Biochemist: A tyrosine flanked by an arginine and a proline marks the site on our target, a ChrR-like cupin domain-containing protein from unclassified Candidatus Rokubacteria.

The target sequence is: MSEPPISQYVDVGAVPWQERYPGVHWKVLWEDPVRKARAILIRYEAGATIPRHRHVGDEQIFVLEGSVSDDTGTCTAGNYARRPPGCVHAVASKTGALVLAITTGPTEPL

The starting minibinder, 81 residues long, is: SRQERNRARLEQVEKRLKEILAEMKKMGDKASPEARKEYEKLRAEYAVLAKKVKISSKRAFKLLSEVEYLDIEVSIEKAKV

Computed backbone of the complex, before any changes:
């Protein structure tokens, strides 16, 4: 009889911040390299941008603090946005933001 | 000057990152854990230097995101076999 997997708990405070892009910091909470999937806590400094890119997989976000925008809208604290596979955009945060992102593939720089 | 030193270091780190990326592309799944560890360390330094030197967001993003894109291309090629 194989053992079922158990719950995975993460002490987010113990995960180090790493500046992934200028002004954009990550805490990787979980990842599956086989499925190319991640759960990431992202902190945007005020004025930070992520240049034009394509989402190869799905990205779901929930904004915990501040807001993030692209050319089609803004996601504010307490709200959710989804970038379906193939979505192309650039993202900005004027005021800064804290965002939980769940992804199932990489971003393709354009 | 400090700005000249930062720019020189940025160019050095950028060159080394490109060398590591080329090696990882050549090795695919067999790329050493040491190469990936060095890449992650230098990527963090590059992000800091890019802000200090004020290079374009596009230049920085393209270099710093290349590993994830490379990994997905390797996976796609394996699925075709």
């Amino acid at each position: 009889m194989s053992e079922p997997p158990i719950s995975q708990y993460v002490d987010v405070g113990a995960v180090p911040w790493q500046e992934r892009y200028p002004g954009v910091h990550w805490k990787v909470l979980w990842e599956d390299p086989v499925r190319k999937a991640r759960a990431i806590l992202i902190r945007y400094e005020a004025g930070a941008t992520i240049p034009r890119h394509r989402h190869v997989g799905d990205e779901q976000i929930f904004v915990l603090e501040g807001s993030v925008s692209d050319d089609t809208g803004t996601c504010t604290a307490g709200n959710y946005a989804r970038r379906p596979p193939g979505c192309v955009h650039a993202v900005a945060s004027k005021t800064g933001a804290l965002v939980l992102a769940i992804t199932t593939g990489p971003t393709e720089p354009l | 000057s400090r700005q000249e030193r930062n720019r020189a270091r940025l160019e050095q780190v950028e060159k080394r990152l490109k060398e590591i990326l080329a090696e990882m592309k050549k090795m695919g799944d067999k790329a050493s854990p040491e190469a990936r560890k060095e890449y992650e360390k230098l990527r963090a330094e590059y992000a800091v230097l890019a802000k200090k030197v004020k290079i374009s967001s596009k230049r920085a993003f393209k270099l710093l995101s290349e590993v994830e894109y490379l990994d997905i291309e390797v996976s796609i090629e394996k699925a075709k076999v």

Structural biologist: Every structure and outcome here is computed, not measured. Each candidate is built on the incumbent, the best design so far, and compared with it.

Biochemist: What does E68D do, in the binder's third helix?

Structural biologist: Predicted affinity is higher, so the change stays. The starting binder cannot be placed reliably, whereas Asp68 forms salt bridges with target Arg20 and Arg38. The charge is the same, so the shorter side chain probably positions it better.

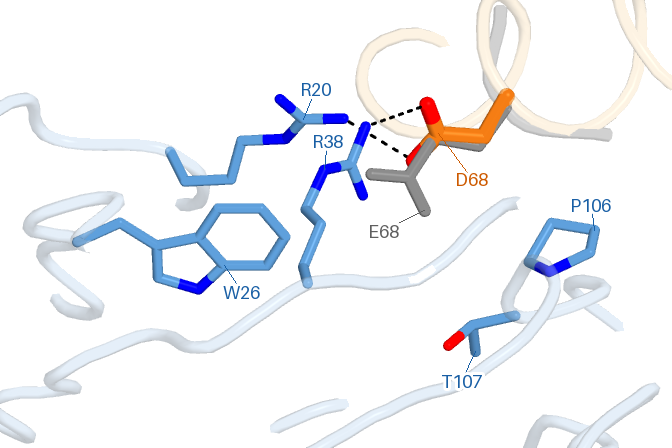
E68D is shown with the old side chain gray, the new one orange, and target residues including Arg20 and Arg38 blue. Here and below, any dashes link polar atoms that lie close in one sampled model; the text counts only contacts that most of the models share.

Biochemist: And A60S with F61W, in that same helix?

Structural biologist: Predicted affinity is lower. In the incumbent, Ala60 rests on target Pro22, and Phe61 nestles among target Tyr21, Ile50, Pro51, His53 and Pro109. The candidate has no dependable placement. Tryptophan may be too bulky, though the serine could also contribute.

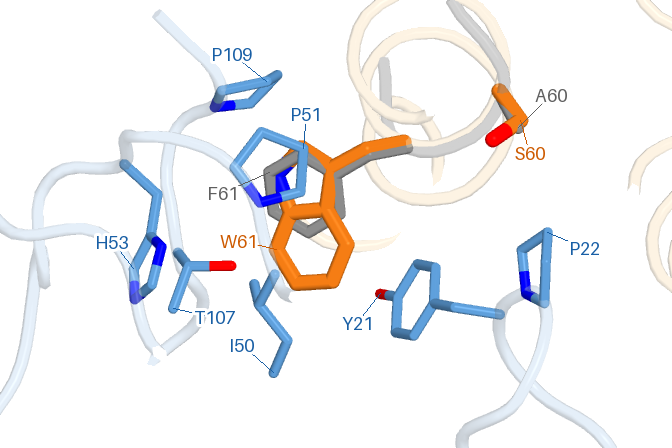
F61W and A60S are shown with target Tyr21, Pro22, Ile50 and His53.

Biochemist: What about I72M and I76S, farther along?

Structural biologist: Predicted affinity is much higher, and both carry forward. Ile72 lay against target Pro106, while Met72 also reaches Lys36 and Gly105. Ile76 had no consistent partner, but Ser76 hydrogen-bonds to the target's Pro33 backbone and touches Lys36. Binder Glu73 gains a salt bridge to that lysine, although Ser65 leaves target Tyr21. A flexible chain and a small hydroxyl plausibly fit these loops better, but I cannot divide the credit.

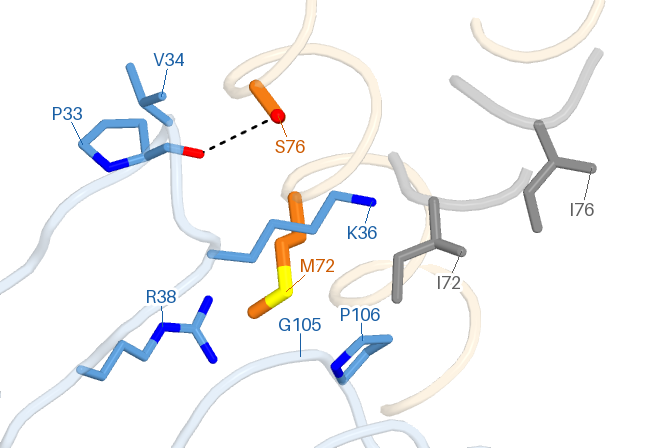
I72M and I76S appear near target Pro33, Lys36 and Pro106, with the old binder overlaid on the new pose.

Biochemist: How do R43Q and A47I, in the second helix, fare with S65N?

Structural biologist: They give higher predicted affinity and a new incumbent. Gln43 removes a positive charge beside target Arg20. Ile47 keeps alanine's contacts with target Glu19 and Tyr21 and adds Arg20 and Pro22. Asn65, like serine, touches target Pro109, but also hydrogen-bonds to Tyr21 and Thr107. Any of these may outweigh binder Tyr69 losing target Glu108.

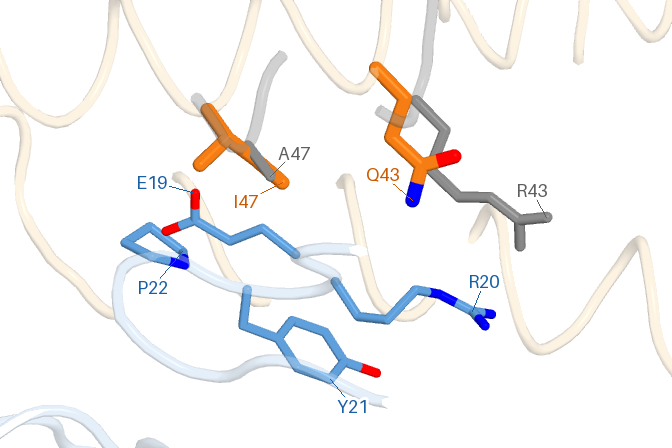
A47I and R43Q are shown beside target Glu19, Arg20, Tyr21 and Pro22.

Biochemist: What comes of D29A, Y69N and D71E?

Structural biologist: Predicted affinity is higher, and all are kept. Tyr69 leaned on target Pro106, whereas Asn69 hydrogen-bonds to the Thr107 backbone, possibly a useful trade. Binder loop position 29 stays out of contact, and Glu71 now grazes target Arg20. Binder Asp68 gains target Trp26, while Lys51 loses its salt bridge to target Glu45 and Asn65 leaves target Pro109.

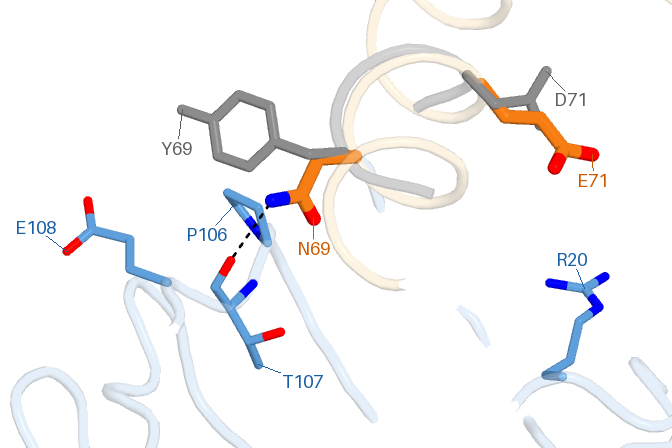
Y69N and D71E are shown with target Arg20, Pro106, Thr107 and Glu108.

Biochemist: And I55L, S57P and S75R?

Structural biologist: Predicted affinity is about the same, so the incumbent stands. Binder position 55 remains off the interface and 57 at its fringe. Where serine only brushed the target, Arg75 forms a salt bridge with Glu31 and lies against Pro33. That and other gains may be offset by binder Met72 leaving target Gly105 and Pro106.

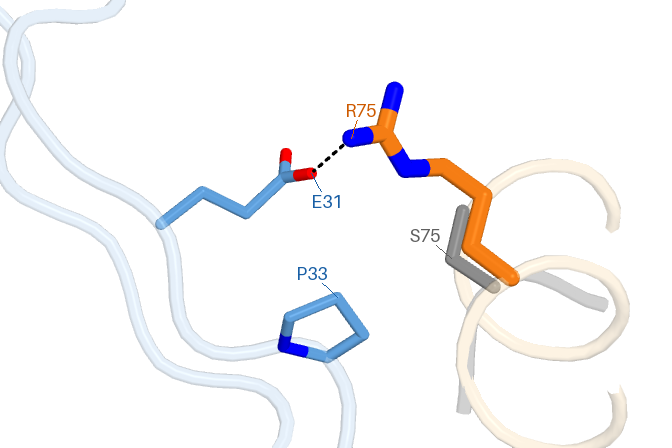
S75R is shown with target Glu31 and Pro33.

Biochemist: What happens with M72I, E73Q and S76I?

Structural biologist: Predicted affinity is much lower. Ile72 keeps target Lys36 but exchanges Gly105 and Pro106 for Arg38. Neutral Gln73 loses the salt bridge to Lys36, and Ile76 touches target Pro33 without a hydroxyl to bond to its backbone. Together these losses probably loosen this end of the helix.

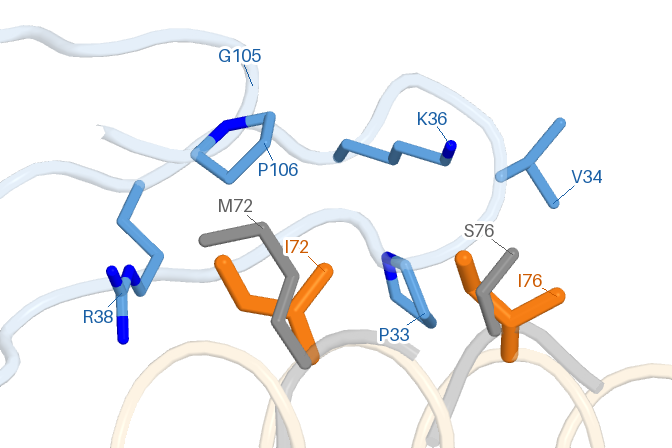
M72I and S76I appear with target Pro33, Lys36, Arg38 and Pro106.

Biochemist: How about V48E with L70V?

Structural biologist: This candidate has higher predicted affinity and becomes the incumbent. Neither old residue engaged the target steadily, nor does Val70, and Glu48 sits near the like charge of target Glu19. Binder Gln43 gains a hydrogen bond to target Gln18, but the changed residues' own contacts do not explain the result.

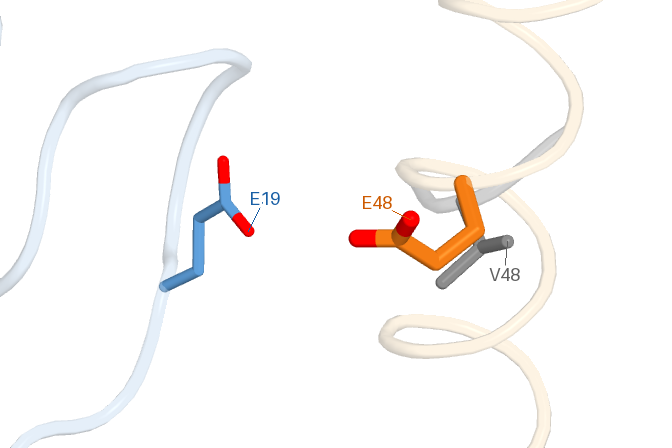
V48E is shown beside target Glu19.

Biochemist: What do M27K, Q43R and K58E do?

Structural biologist: They leave predicted affinity essentially unchanged and are not adopted. Arg43 gives up the bond to target Gln18 and lies against Arg20, where packing may compensate for repulsion. Binder position 27, in the first helix, stays out of contact, and 58 remains marginal near target Pro51.

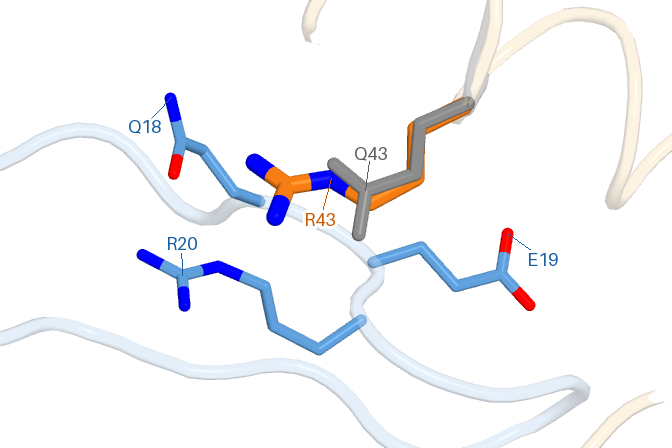
Q43R is shown with target Gln18, Glu19 and Arg20.

Biochemist: And I47Y, L64H and A79E together?

Structural biologist: Predicted affinity is far lower. Tyr47 and His64 each hydrogen-bond to the target's Arg20 backbone, and His64 extends leucine's contact with target Tyr21 to Arg20 and Trp26. However, Tyr47 loses target Glu19, and Glu79, still on target Pro33, brings negative charge near Asp32. Binder Gln43 and Asn69 also lose their hydrogen bonds. The new polar contacts apparently cannot repay these costs.

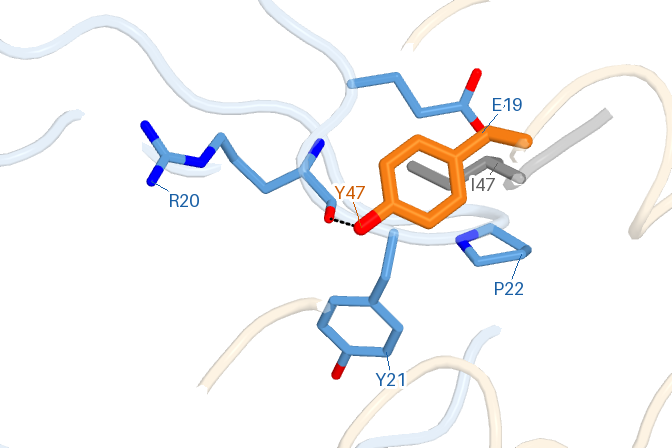
I47Y is shown beside target Glu19, Arg20, Tyr21 and Pro22.

Biochemist: What about F61V with M72P?

Structural biologist: Much lower predicted affinity results, and the binder's position becomes uncertain. Valine probably cannot fill the space Phe61 occupies by target Tyr21 and Ile50. Proline lacks methionine's reach toward target Pro106 and may distort the helix.

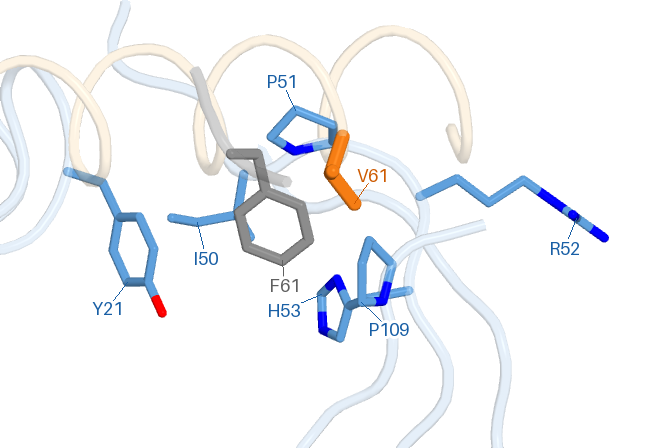
F61V appears near target Tyr21, Ile50 and His53, with the candidate overlaid on the incumbent's pose.

Biochemist: How do Q43F, I47M and F61Y compare?

Structural biologist: Predicted affinity is much lower. Phe43 cannot hydrogen-bond to target Gln18, while Met47 keeps isoleucine's partners. Tyr61 retains the ring's contacts and adds a hydrogen bond to target Thr107, yet binder Met72 leaves target Gly105 and Pro106, and Ser76 leaves target Lys36. Accommodating the hydroxyl might shift the helix, but that change is not isolated.

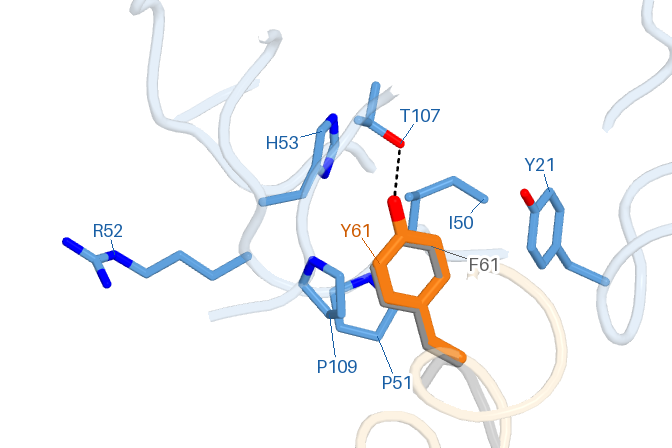
F61Y is shown with target Tyr21, His53, Thr107 and Pro109.

Biochemist: And K58F with K62L?

Structural biologist: That pair has lower predicted affinity. The lysines only skim the target, whereas Phe58 rests on its Leu110 and Leu62 on its Pro109. The added hydrophobic contacts leave the decline unexplained.

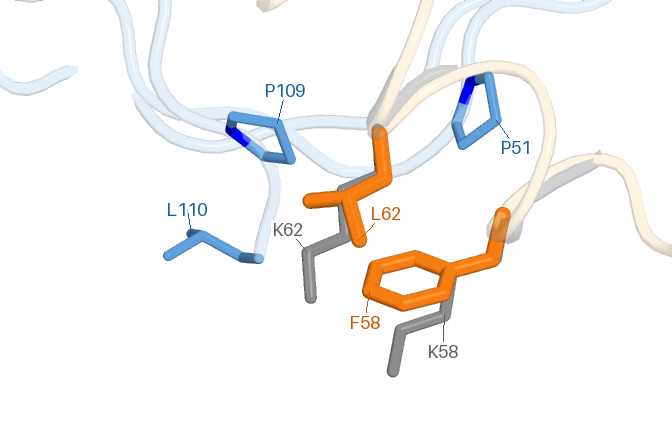
K58F and K62L are shown with target Pro51, Pro109 and Leu110.

Biochemist: What follows from N69Y and S76I?

Structural biologist: Predicted affinity is far lower. Tyr69 finds no stable partner, and Ile76 lies against target Pro33 and Val34. Each gives up a hydrogen bond to the target backbone, at Thr107 and Pro33 respectively. Binder Asn65 picks up the Thr107 backbone, apparently too little compensation when contacts with target Gln18, Tyr21 and Trp26 are also lost.

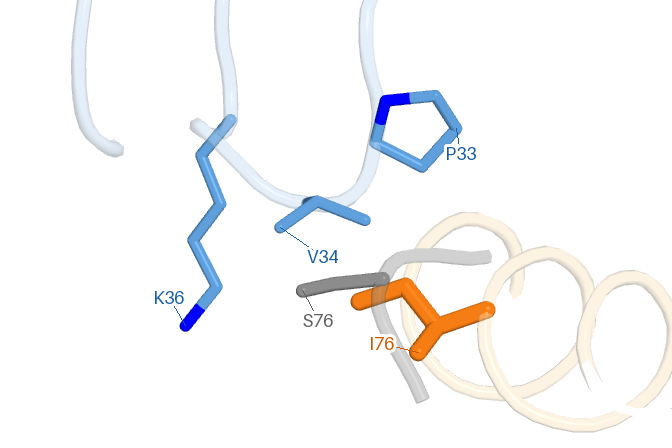
S76I is shown with target Pro33, Val34 and Lys36.

Biochemist: What does L64A do alone?

Structural biologist: It lowers predicted affinity. Ala64 still touches target Tyr21, but presumably covers the ring less fully than leucine. Other contacts rearrange too, with binder Ala60 meeting target Pro22 and Gln43 losing target Gln18.

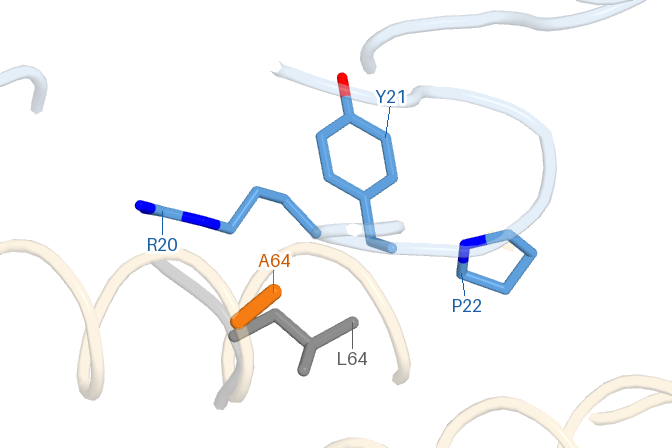
L64A is shown beside target Arg20, Tyr21 and Pro22.

Biochemist: And F61E with M72V?

Structural biologist: Predicted affinity is much lower, and no reliable arrangement emerges. Glutamate would put a charge in the largely nonpolar pocket that holds Phe61, which is likely costly. Valine may also be too short to span target Lys36 and Pro106 as methionine does.

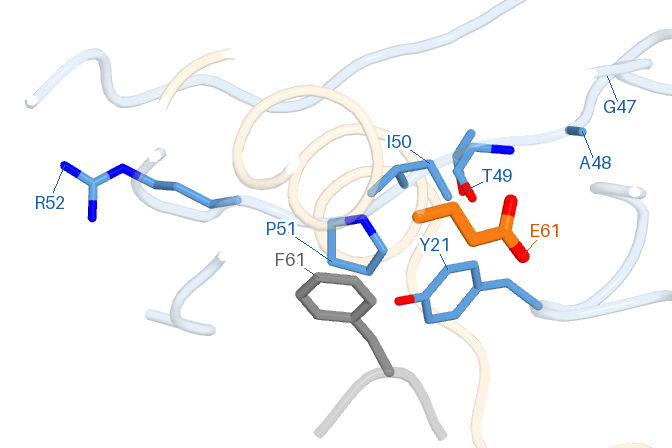
F61E appears near target Tyr21, Ile50 and Pro51, with the candidate overlaid on the incumbent's pose.

Biochemist: How about K51E, M72I and S75W?

Structural biologist: The result is far lower predicted affinity. Glu51 still touches target Pro22, but turns a salt bridge with Glu19 into a meeting of like charges. Ile72 swaps methionine's partners for target Arg38, and binder Glu73 loses target Lys36. Trp75 gains a hydrogen bond and packing with target Glu31, seemingly not enough in return.

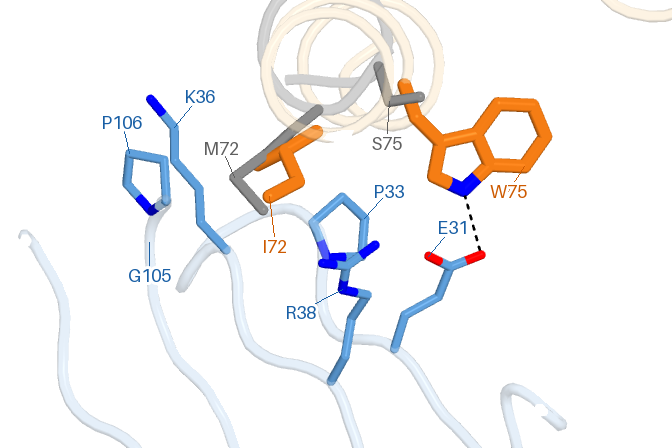
M72I and S75W are shown with target Glu31, Lys36, Arg38 and Pro106.

Biochemist: What about L64V and D68W?

Structural biologist: Predicted affinity is lower. Val64 stays on target Tyr21. Trp68 lies against target Arg20 and Trp26 and makes hydrogen bonds involving backbone, but cannot form aspartate's salt bridges. Losing that charge pairing probably matters, as may binder Met72 slipping off target Gly105 and Pro106.

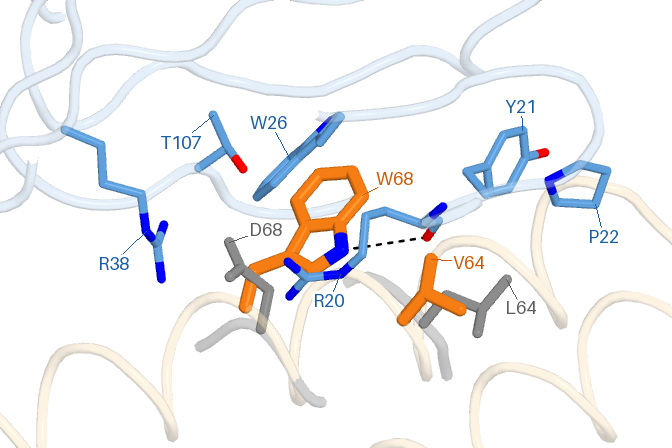
D68W and L64V are shown with target Arg20, Tyr21, Trp26 and Arg38.

Biochemist: And Q43K, F61A and S76I?

Structural biologist: They make predicted affinity much lower. Ala61 keeps target Tyr21 and Pro51 but no longer reaches Ile50, His53 or Pro109, probably leaving a cavity. Lys43 loses the hydrogen bond to target Gln18, and Ile76 the one to target Pro33, so the cause may be shared.

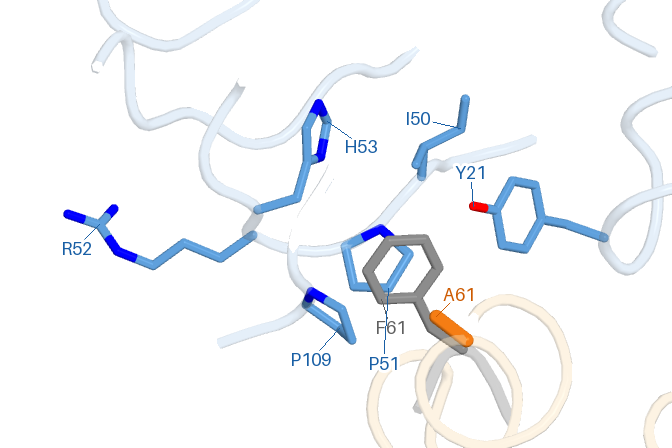
F61A is shown with target Tyr21, Ile50, Pro51, His53 and Pro109.

Biochemist: Which design is best overall?

Structural biologist: The one carrying D29A, R43Q, A47I, V48E, S65N, E68D, Y69N, L70V, D71E, I72M and I76S. Its predicted affinity is much higher than the starting design's, and its interface is modelled with confidence.

Its sequence is: SRQERNRARLEQVEKRLKEILAEMKKMGAKASPEARKEYEKLQAEYIELAKKVKISSKRAFKLLNEVDNVEMEVSSEKAKV

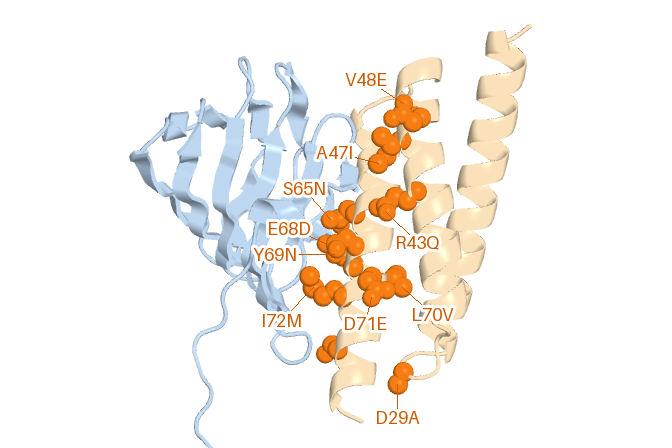
The final complex has the target pale blue, the binder pale orange, and side chains that differ from the start as orange spheres.

Biochemist: So what does this target want from a binder?

Structural biologist: The predictions favor a helix that combines fitted nonpolar side chains with short polar ones. Binder Phe61 fills the pocket bounded by target Tyr21, Ile50, Pro51, His53 and Pro109, Leu64 covers that tyrosine, and flexible Met72 reaches target Lys36, Gly105 and Pro106. Acidic residues meet the positive charges, with Asp68 at target Arg20 and Arg38, and Glu73 at target Lys36. Binder Asn65 and Asn69 hydrogen-bond to target Thr107, and Ser76 to the target's Pro33 backbone. From the neighboring helix, nonpolar Ile47 lies along target Glu19 through Pro22, while Gln43 and Lys51 pair with target Gln18 and Glu19.

The predictions disfavor candidates that replace Phe61, put a branched residue or proline at 72, return isoleucine to 76, shorten Leu64 or remove the charge at 68. Only Asp68 over glutamate and Leu64 over alanine rest on single changes; the other preferences are inferred from combinations. Across them, the predictions favor preserving this network over adding contacts at its expense.